Mutations in an antibody Fv modelled against YojE

A glutamate near the C-terminus of YojE, a protein from Bacillales, stands out in the site: in the starting model it pairs with an antibody arginine, accepts backbone hydrogen bonds and lies against a tyrosine.

Target sequence, possibly one domain of the protein: MEKENVNYQQLLEEYRSIWNNRLLTAKDQTSEETLIQAIKRELLDENSHPRIRKDKYEKFYSAVKRVTASQISNESKVKFIEMHIEMMEEIS

Starting Fv: VH: QVQLLESGAVLARPGTSVKISCKASGFIFNPLPMHWVKQRPGQGLEWIGGNLNLLGVTMYDPKFQGRVTITADTSTSTVFMELSSLRSEDTAVYYCARVYVTGRAYWGQGTLVTVSS VL: DIQMTQSPSSLSASVGDRVTITCKASQDISSFLSWYQQKPEKAPKSLIYYAKKLADGVPSRFSGSGSGTDYTLTISSLQPEDFATYYCLQTYNYPYTFGGGTKVEIK

Folding the sequences together gives this model.
Amino acid sequence: MEKENVNYQQLLEEYRSIWNNRLLTAKDQTSEETLIQAIKRELLDENSHPRIRKDKYEKFYSAVKRVTASQISNESKVKFIEMHIEMMEEIS
Amino acid sequence: QVQLLESGAVLARPGTSVKISCKASGFIFNPLPMHWVKQRPGQGLEWIGGNLNLLGVTMYDPKFQGRVTITADTSTSTVFMELSSLRSEDTAVYYCARVYVTGRAYWGQGTLVTVSS
Amino acid sequence: DIQMTQSPSSLSASVGDRVTITCKASQDISSFLSWYQQKPEKAPKSLIYYAKKLADGVPSRFSGSGSGTDYTLTISSLQPEDFATYYCLQTYNYPYTFGGGTKVEIK
């Protein structure tokens, strides 16, 4: 039996559930693009007032802890962590 | 600023093993993720496998499964690839590469492994 | 496994020409396709990632396009330093797979 591959629509739904953000919408974007931008906004703490924003390393630690504690598959956990690692390097 | 530095060229006999290294520096996260890519003389690029993240997950192309082992040592920021039961077709340049999910990548300089009798 | 069919395997062109190279995936790879340039005796170098994003330090004459299964690398005005072999890579799913390469030669 072939191992189940993770698709990005499923990842986006898992992200919505883990981050409790059911209203995260794709504005003429693919599920992949929506997920990538959501991760970026979260790591930069963009929904917080600029004076009280948490730094990206604190946000990264929290994201990894949240993902690893969740009930999603190990394949999804790997994908989320890989995407967060890449985004941290990009926004640095 | 970022650097991937591979170990030196190796001359080996068939049937033996080789272990080569790749040290990462300048990244926020060292040494992972890290991938290994093979290139035979005059041939294309071939993905061998990778050590993907802090969860310790390693993936291999089925063609190499059972003969290759990719490991990491976080304390020295180094990733290793060991290839066993060497054959003449294993003669190649082996690149380490930091390959992100989007395909953004940084490459080591390559390690030539020569297998001859 | 996802098969990447890269074409052509080689091409000859003159300085100033527009060059296109294609990669076709055996399934939808959702823009998780990247392009690398490799000169003889050198490591590959990133050109394009996520189908269309230009890597740092890469000249604007390089561009990527496509979606789904069909992707294209374009060099808008070929320069002498663009003699190289070009590879695509899909990073949608493991195992990661390269295209077979395209050797670009100047006439």

All structures are predicted, and each reported effect rests on a computed assessment of the interface, not on measurement. HC and LC mark the antibody's heavy and light chains, and residues without either label belong to the target. Numbering is sequential along each chain.

At the start, CDR-H3 addresses target Glu86 and Glu89, the latter through the salt bridge from HC Arg98. HC Phe29 rests against Phe60, Ile85 and Met88, CDR-H2 covers Val78 and Ile81, and the light chain meets Asn5, Tyr8, Glu32 and Lys79. Each mutant is made from, and compared with, the best design so far.

Mutant 1. HC Asn53Ile is predicted to impair binding. The CDR-H2 asparagine lies against target Ile81, and isoleucine keeps that contact while also reaching Ile85. Extra nonpolar contact would ordinarily look favorable, so the contacts do not explain the loss. The mutation is dropped.

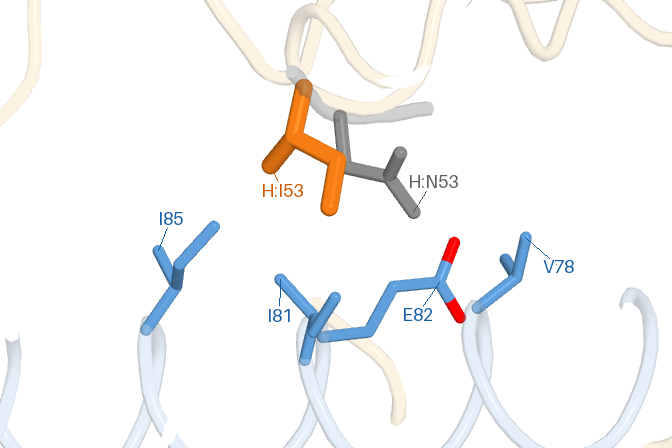
HC Asn53Ile, with the old side chain in gray, the new one in orange and target Val78, Ile81, Glu82 and Ile85 in blue. Each close-up shows one of several predicted models, with close polar atoms joined by dashes; the text counts only contacts that most of the models share.

Mutant 2. HC Ile28Val/LC Phe32Trp gives a large predicted loss. HC Ile28 in CDR-H1 contacts target Glu89 and Ser92, and its backbone hydrogen-bonds to Glu89. LC Phe32 in CDR-L1 sits against Tyr8 and Glu32. One side chain shrinks and the other grows, but the mutant cannot be placed reliably on the target, and neither change can be singled out. Neither is kept.

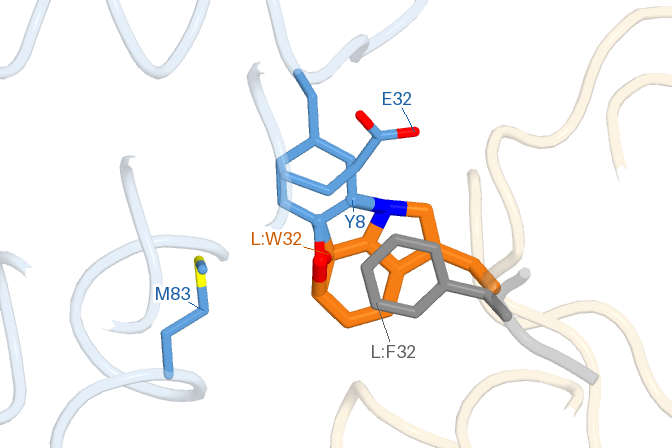
LC Phe32Trp beside target Tyr8, Glu32 and Met83.

Mutant 3. HC Phe27Leu/HC Thr102Asn is expected to be a much weaker binder. HC Phe27 only grazes target Glu89, whereas HC Thr102 in CDR-H3 hydrogen-bonds to Glu86 through both backbone and side chain. Asparagine may not reproduce that geometry, though the mutant's placement is uncertain and the lost CDR-H1 ring could matter too. The starting design stands.

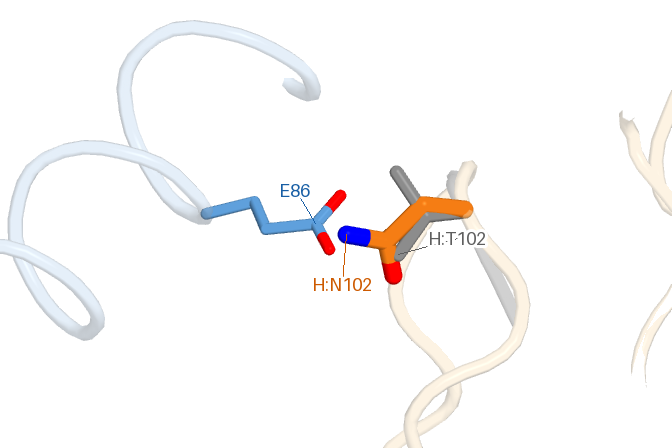
HC Thr102Asn near target Glu86, with the mutant laid onto the earlier design's pose.

Mutant 4. HC Phe27Met/HC Phe29Leu is predicted to be strongly deleterious. Both mutations remove aromatic rings from CDR-H1. HC Phe27 is marginal to the interface, but HC Phe29 occupies the hydrophobic patch of target Phe60, Ile85 and Met88, which a smaller leucine might fill poorly. No dependable model of the new contacts is available to check this, and the pair is discarded.

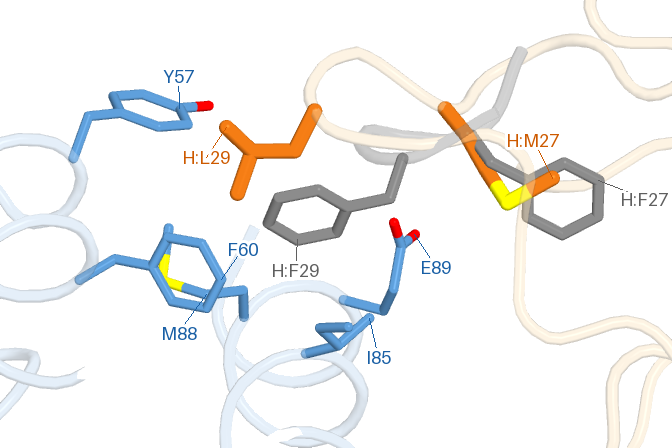
HC Phe27Met/HC Phe29Leu with target Tyr57, Phe60, Ile85, Met88 and Glu89.

Mutant 5. For LC Ser30Gly/LC Asn93Phe, the result is a large predicted loss. LC Ser30 hydrogen-bonds to target Glu32, and LC Asn93 in CDR-L3 lies against Asn5. The pair removes a hydroxyl and puts a bulky ring where a small amide met a polar neighbor. How this mutant would sit on the target is unresolved, and it is set aside.

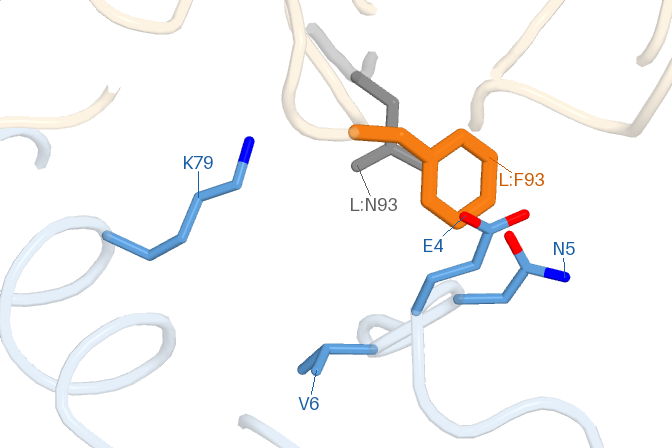
LC Asn93Phe with target Glu4, Asn5, Val6 and Lys79.

Mutant 6. HC Asn53His/HC Leu55Lys is predicted to impair binding severely. Both original CDR-H2 residues touch target Ile81, and HC Leu55 also meets Thr68 and Lys77. Lysine would bring a positive charge onto a largely nonpolar surface beside another lysine. That is a plausible cost, but the new contacts are uncertain and the histidine is not tested alone. Both mutations are dropped.

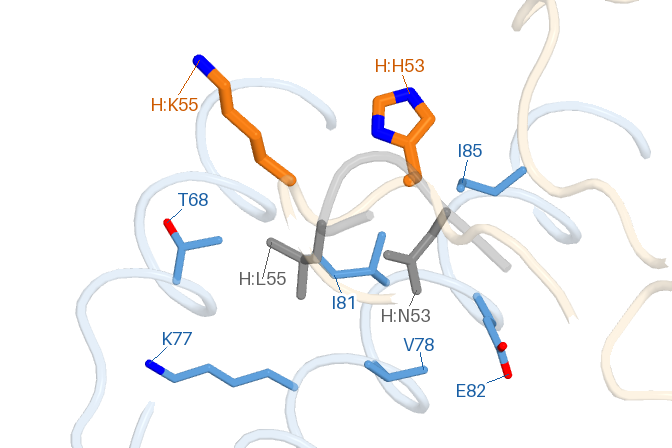
HC Asn53His/HC Leu55Lys facing target Thr68, Lys77, Val78, Ile81, Glu82 and Ile85.

Mutant 7. LC Asn93Ser is expected to make a weaker binder. The asparagine touches target Asn5, while the serine mutant has no trustworthy placement. Together with mutant 5, this suggests that the size and hydrogen bonding of the amide suit this position. The starting Fv remains the best design so far.

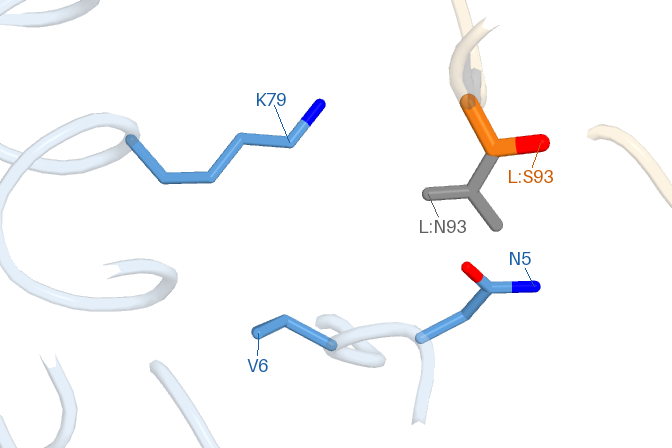
LC Asn93Ser superimposed on the earlier design's pose, near target Asn5, Val6 and Lys79.

Mutant 8. HC Tyr100Phe/LC Phe32Trp brings a large predicted loss. HC Tyr100 lies against target Glu86 and Glu89, where phenylalanine would lack a hydroxyl to offer a carboxylate. LC Phe32, next to Tyr8 and Glu32, is enlarged as in mutant 2. The repeated loss casts suspicion on tryptophan without isolating it, and the new arrangement is again unclear. Neither mutation is retained.

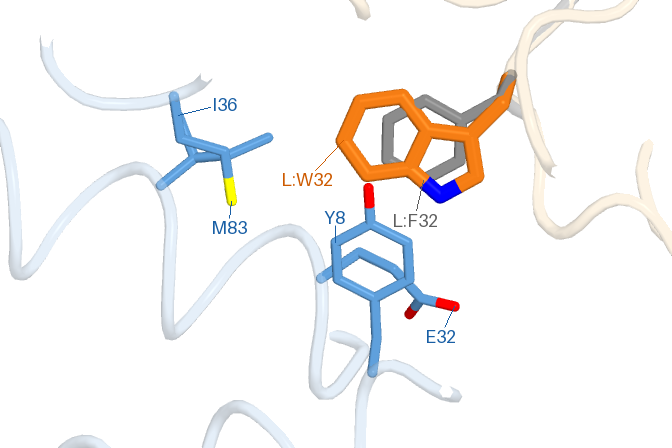
LC Phe32Trp laid onto the earlier design's pose, with target Tyr8, Glu32, Ile36 and Met83.

Mutant 9. HC Val99Ile/LC Ser30Gly is predicted to improve binding. HC residue 99 in CDR-H3 makes no consistent target contact as either valine or isoleucine. LC Gly30 gives up the serine's hydrogen bond to target Glu32 and now only brushes that residue. The contacts do not account for the gain, which might come from altered loop shape. Both mutations carry forward into the new best design so far.

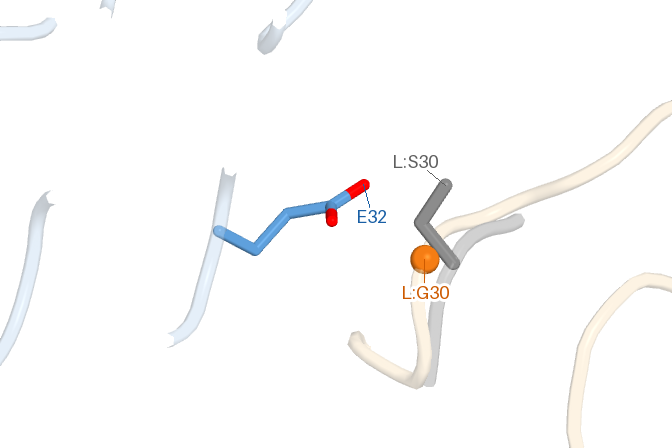
LC Ser30Gly next to target Glu32.

Mutant 10. With HC Pro33Asp/LC Tyr94Lys, the Fv is expected to be a far weaker binder. HC Pro33 in CDR-H1 makes glancing contact with target Ile85, and LC Tyr94 in CDR-L3 hydrogen-bonds to Glu82. Aspartate would add negative charge near an acidic helix face, and a flexible lysine may be a poor substitute for tyrosine despite its complementary charge. Both ideas are tentative without a reliable model of the complex. The pair is discarded.

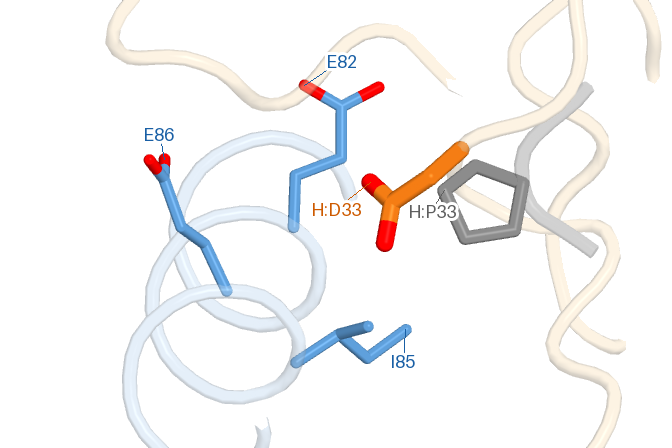
HC Pro33Asp overlaid on the earlier design's pose, beside target Glu82, Ile85 and Glu86.

Mutant 11. HC Pro33Leu/LC Gln27Leu yields a predicted gain. Where proline scarcely reached target Ile85, HC Leu33 settles against both Ile85 and Glu82. Nearby, HC Leu32 gains contact with Ile85, and HC Leu54 takes over from HC Asn53 at Ile81. LC residue 27 has no persistent target contact before or after. Better nonpolar coverage of the helix is the likelier explanation, although the mutations are not tested separately. Both are kept.

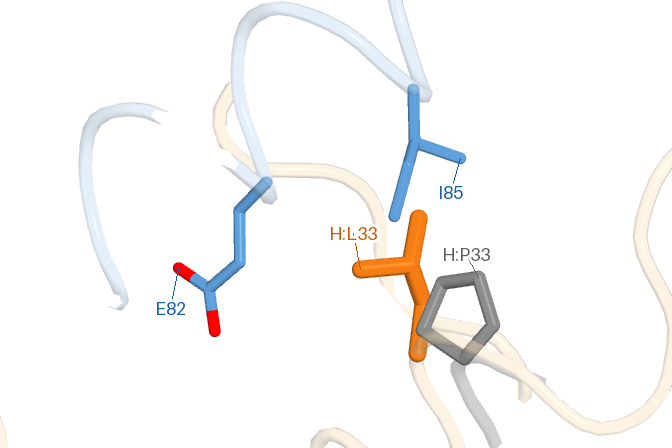
HC Pro33Leu with target Glu82 and Ile85.

Mutant 12. LC Tyr94His is predicted to be deleterious. Tyrosine lies against target Glu82 and hydrogen-bonds to it, whereas the shorter histidine hardly reaches it. HC Leu52 also loses contact with Glu82, while HC Asn53 picks up Val78. The reach and hydroxyl of tyrosine appear useful for holding this glutamate. Mutant 11 remains the best design so far.

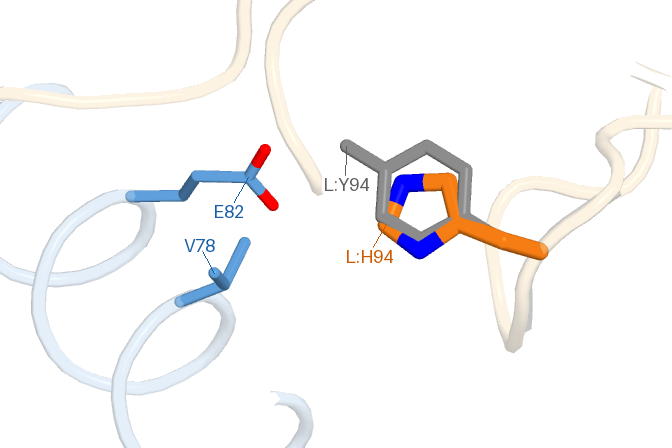
LC Tyr94His beside target Val78 and Glu82.

Mutant 13. HC Leu55Trp/LC Tyr92Asn is predicted to impair binding greatly. HC Trp55 keeps the leucine's contacts with target Lys77, Val78 and Ile81 and adds Thr68. LC Asn92 retains the backbone hydrogen bond to Lys79 but trades the tyrosine's contact with Tyr8 for a hydrogen bond to Asn5. LC Asn93 gains one to the Glu4 backbone. The new polar contacts may not repay the lost aromatic one, or tryptophan may fit awkwardly. Neither mutation carries forward.

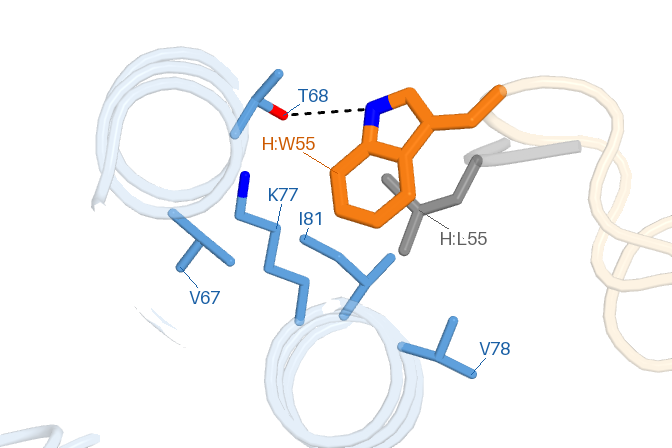
HC Leu55Trp among target Val67, Thr68, Lys77, Val78 and Ile81.

Mutant 14. From LC Phe32Tyr/LC Tyr92Asp comes a large predicted loss. Both original rings lie against target Tyr8, and LC Phe32 also meets Glu32. The new contacts cannot be assigned with confidence. As in mutant 13, losing the ring at LC position 92 may be costly, though the added charge or hydroxyl could contribute. The pair is dropped.

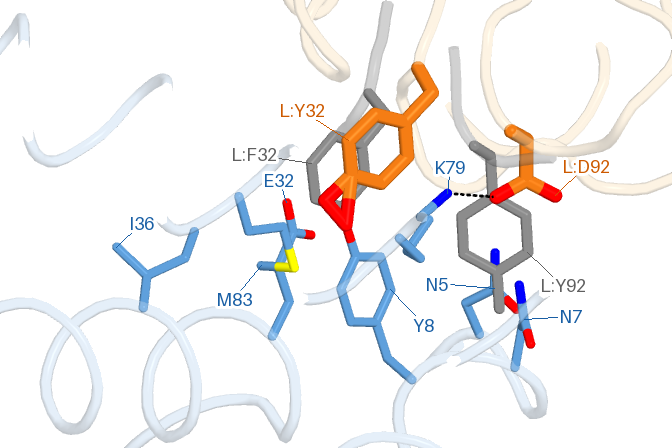
LC Phe32Tyr/LC Tyr92Asp with target residues including Asn5, Tyr8, Glu32 and Lys79.

Mutant 15. HC Leu32Asn is expected to give a stronger binder. Both side chains touch target Ile85, and the contact changes occur around them. HC Ile28 gains Met88, HC Phe29 gains Tyr57 and HC Leu54 gains Phe60. Meanwhile HC Ile28 and HC Phe29 lose their backbone hydrogen bonds to Glu89, and HC Phe29 no longer rests against it. Asparagine seems to let CDR-H1 resettle toward the hydrophobic patch. The mutation is kept.

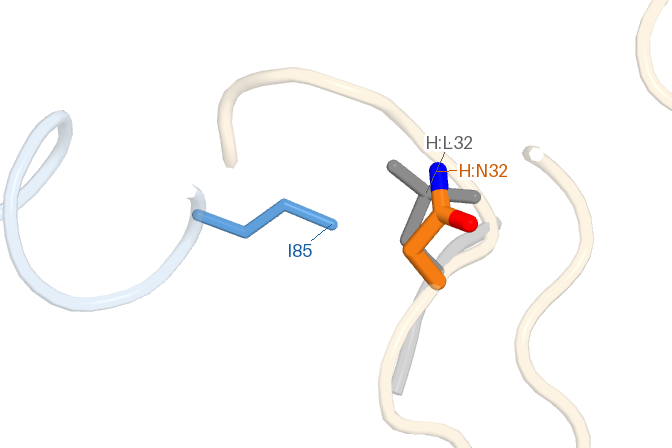
HC Leu32Asn next to target Ile85.

The best design overall is mutant 15, which carries HC Leu32Asn/HC Pro33Leu/HC Val99Ile/LC Gln27Leu/LC Ser30Gly. It is expected to be a much stronger binder than the start, and its interface is predicted with confidence.

Final Fv: VH: QVQLLESGAVLARPGTSVKISCKASGFIFNPNLMHWVKQRPGQGLEWIGGNLNLLGVTMYDPKFQGRVTITADTSTSTVFMELSSLRSEDTAVYYCARIYVTGRAYWGQGTLVTVSS VL: DIQMTQSPSSLSASVGDRVTITCKASLDIGSFLSWYQQKPEKAPKSLIYYAKKLADGVPSRFSGSGSGTDYTLTISSLQPEDFATYYCLQTYNYPYTFGGGTKVEIK

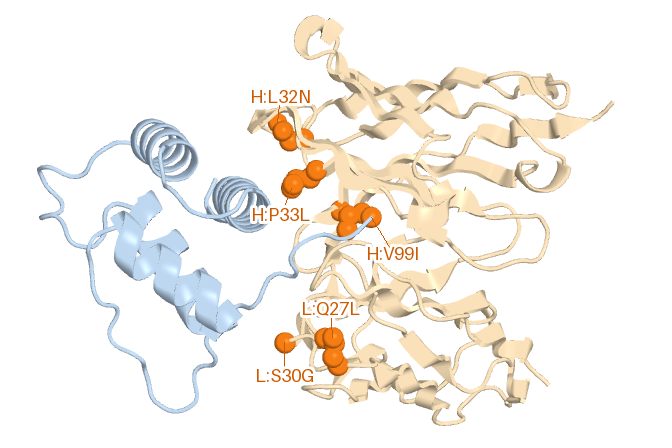
The whole final complex, with the target pale blue, the binder pale orange and side chains that differ from the start as orange spheres.

Against YojE, the predictions favor nonpolar side chains over the hydrophobic helical surface. HC Phe29 supplies a ring for target Tyr57, Phe60, Ile85 and Met88. Leucines at HC positions 33, 52, 54 and 55, with HC Val57, together cover Phe60, Val64, Val78, Ile81 and Ile85. More hydrophobicity is not always favored, since asparagine does better than leucine at HC position 32 and than isoleucine at HC position 53.

For the target's glutamates, the favored design provides hydrogen-bond donors and a positive charge: LC Tyr94 for Glu82, HC Thr102 and the CDR-H3 backbone for Glu86, and HC Arg98 and HC Tyr100 for Glu89. It also keeps aromatic LC Phe32 and LC Tyr92 against Tyr8, and the amide of LC Asn93 by Asn5 and Val6.

The predictions disfavor shortening LC Asn93 to serine or LC Tyr94 to histidine. Paired mutations, which are less conclusive, also argue against new charges at HC positions 33 and 55 or LC positions 92 and 94, tryptophan at HC position 55 or LC position 32, and removing the rings of HC Phe29 or LC Tyr92.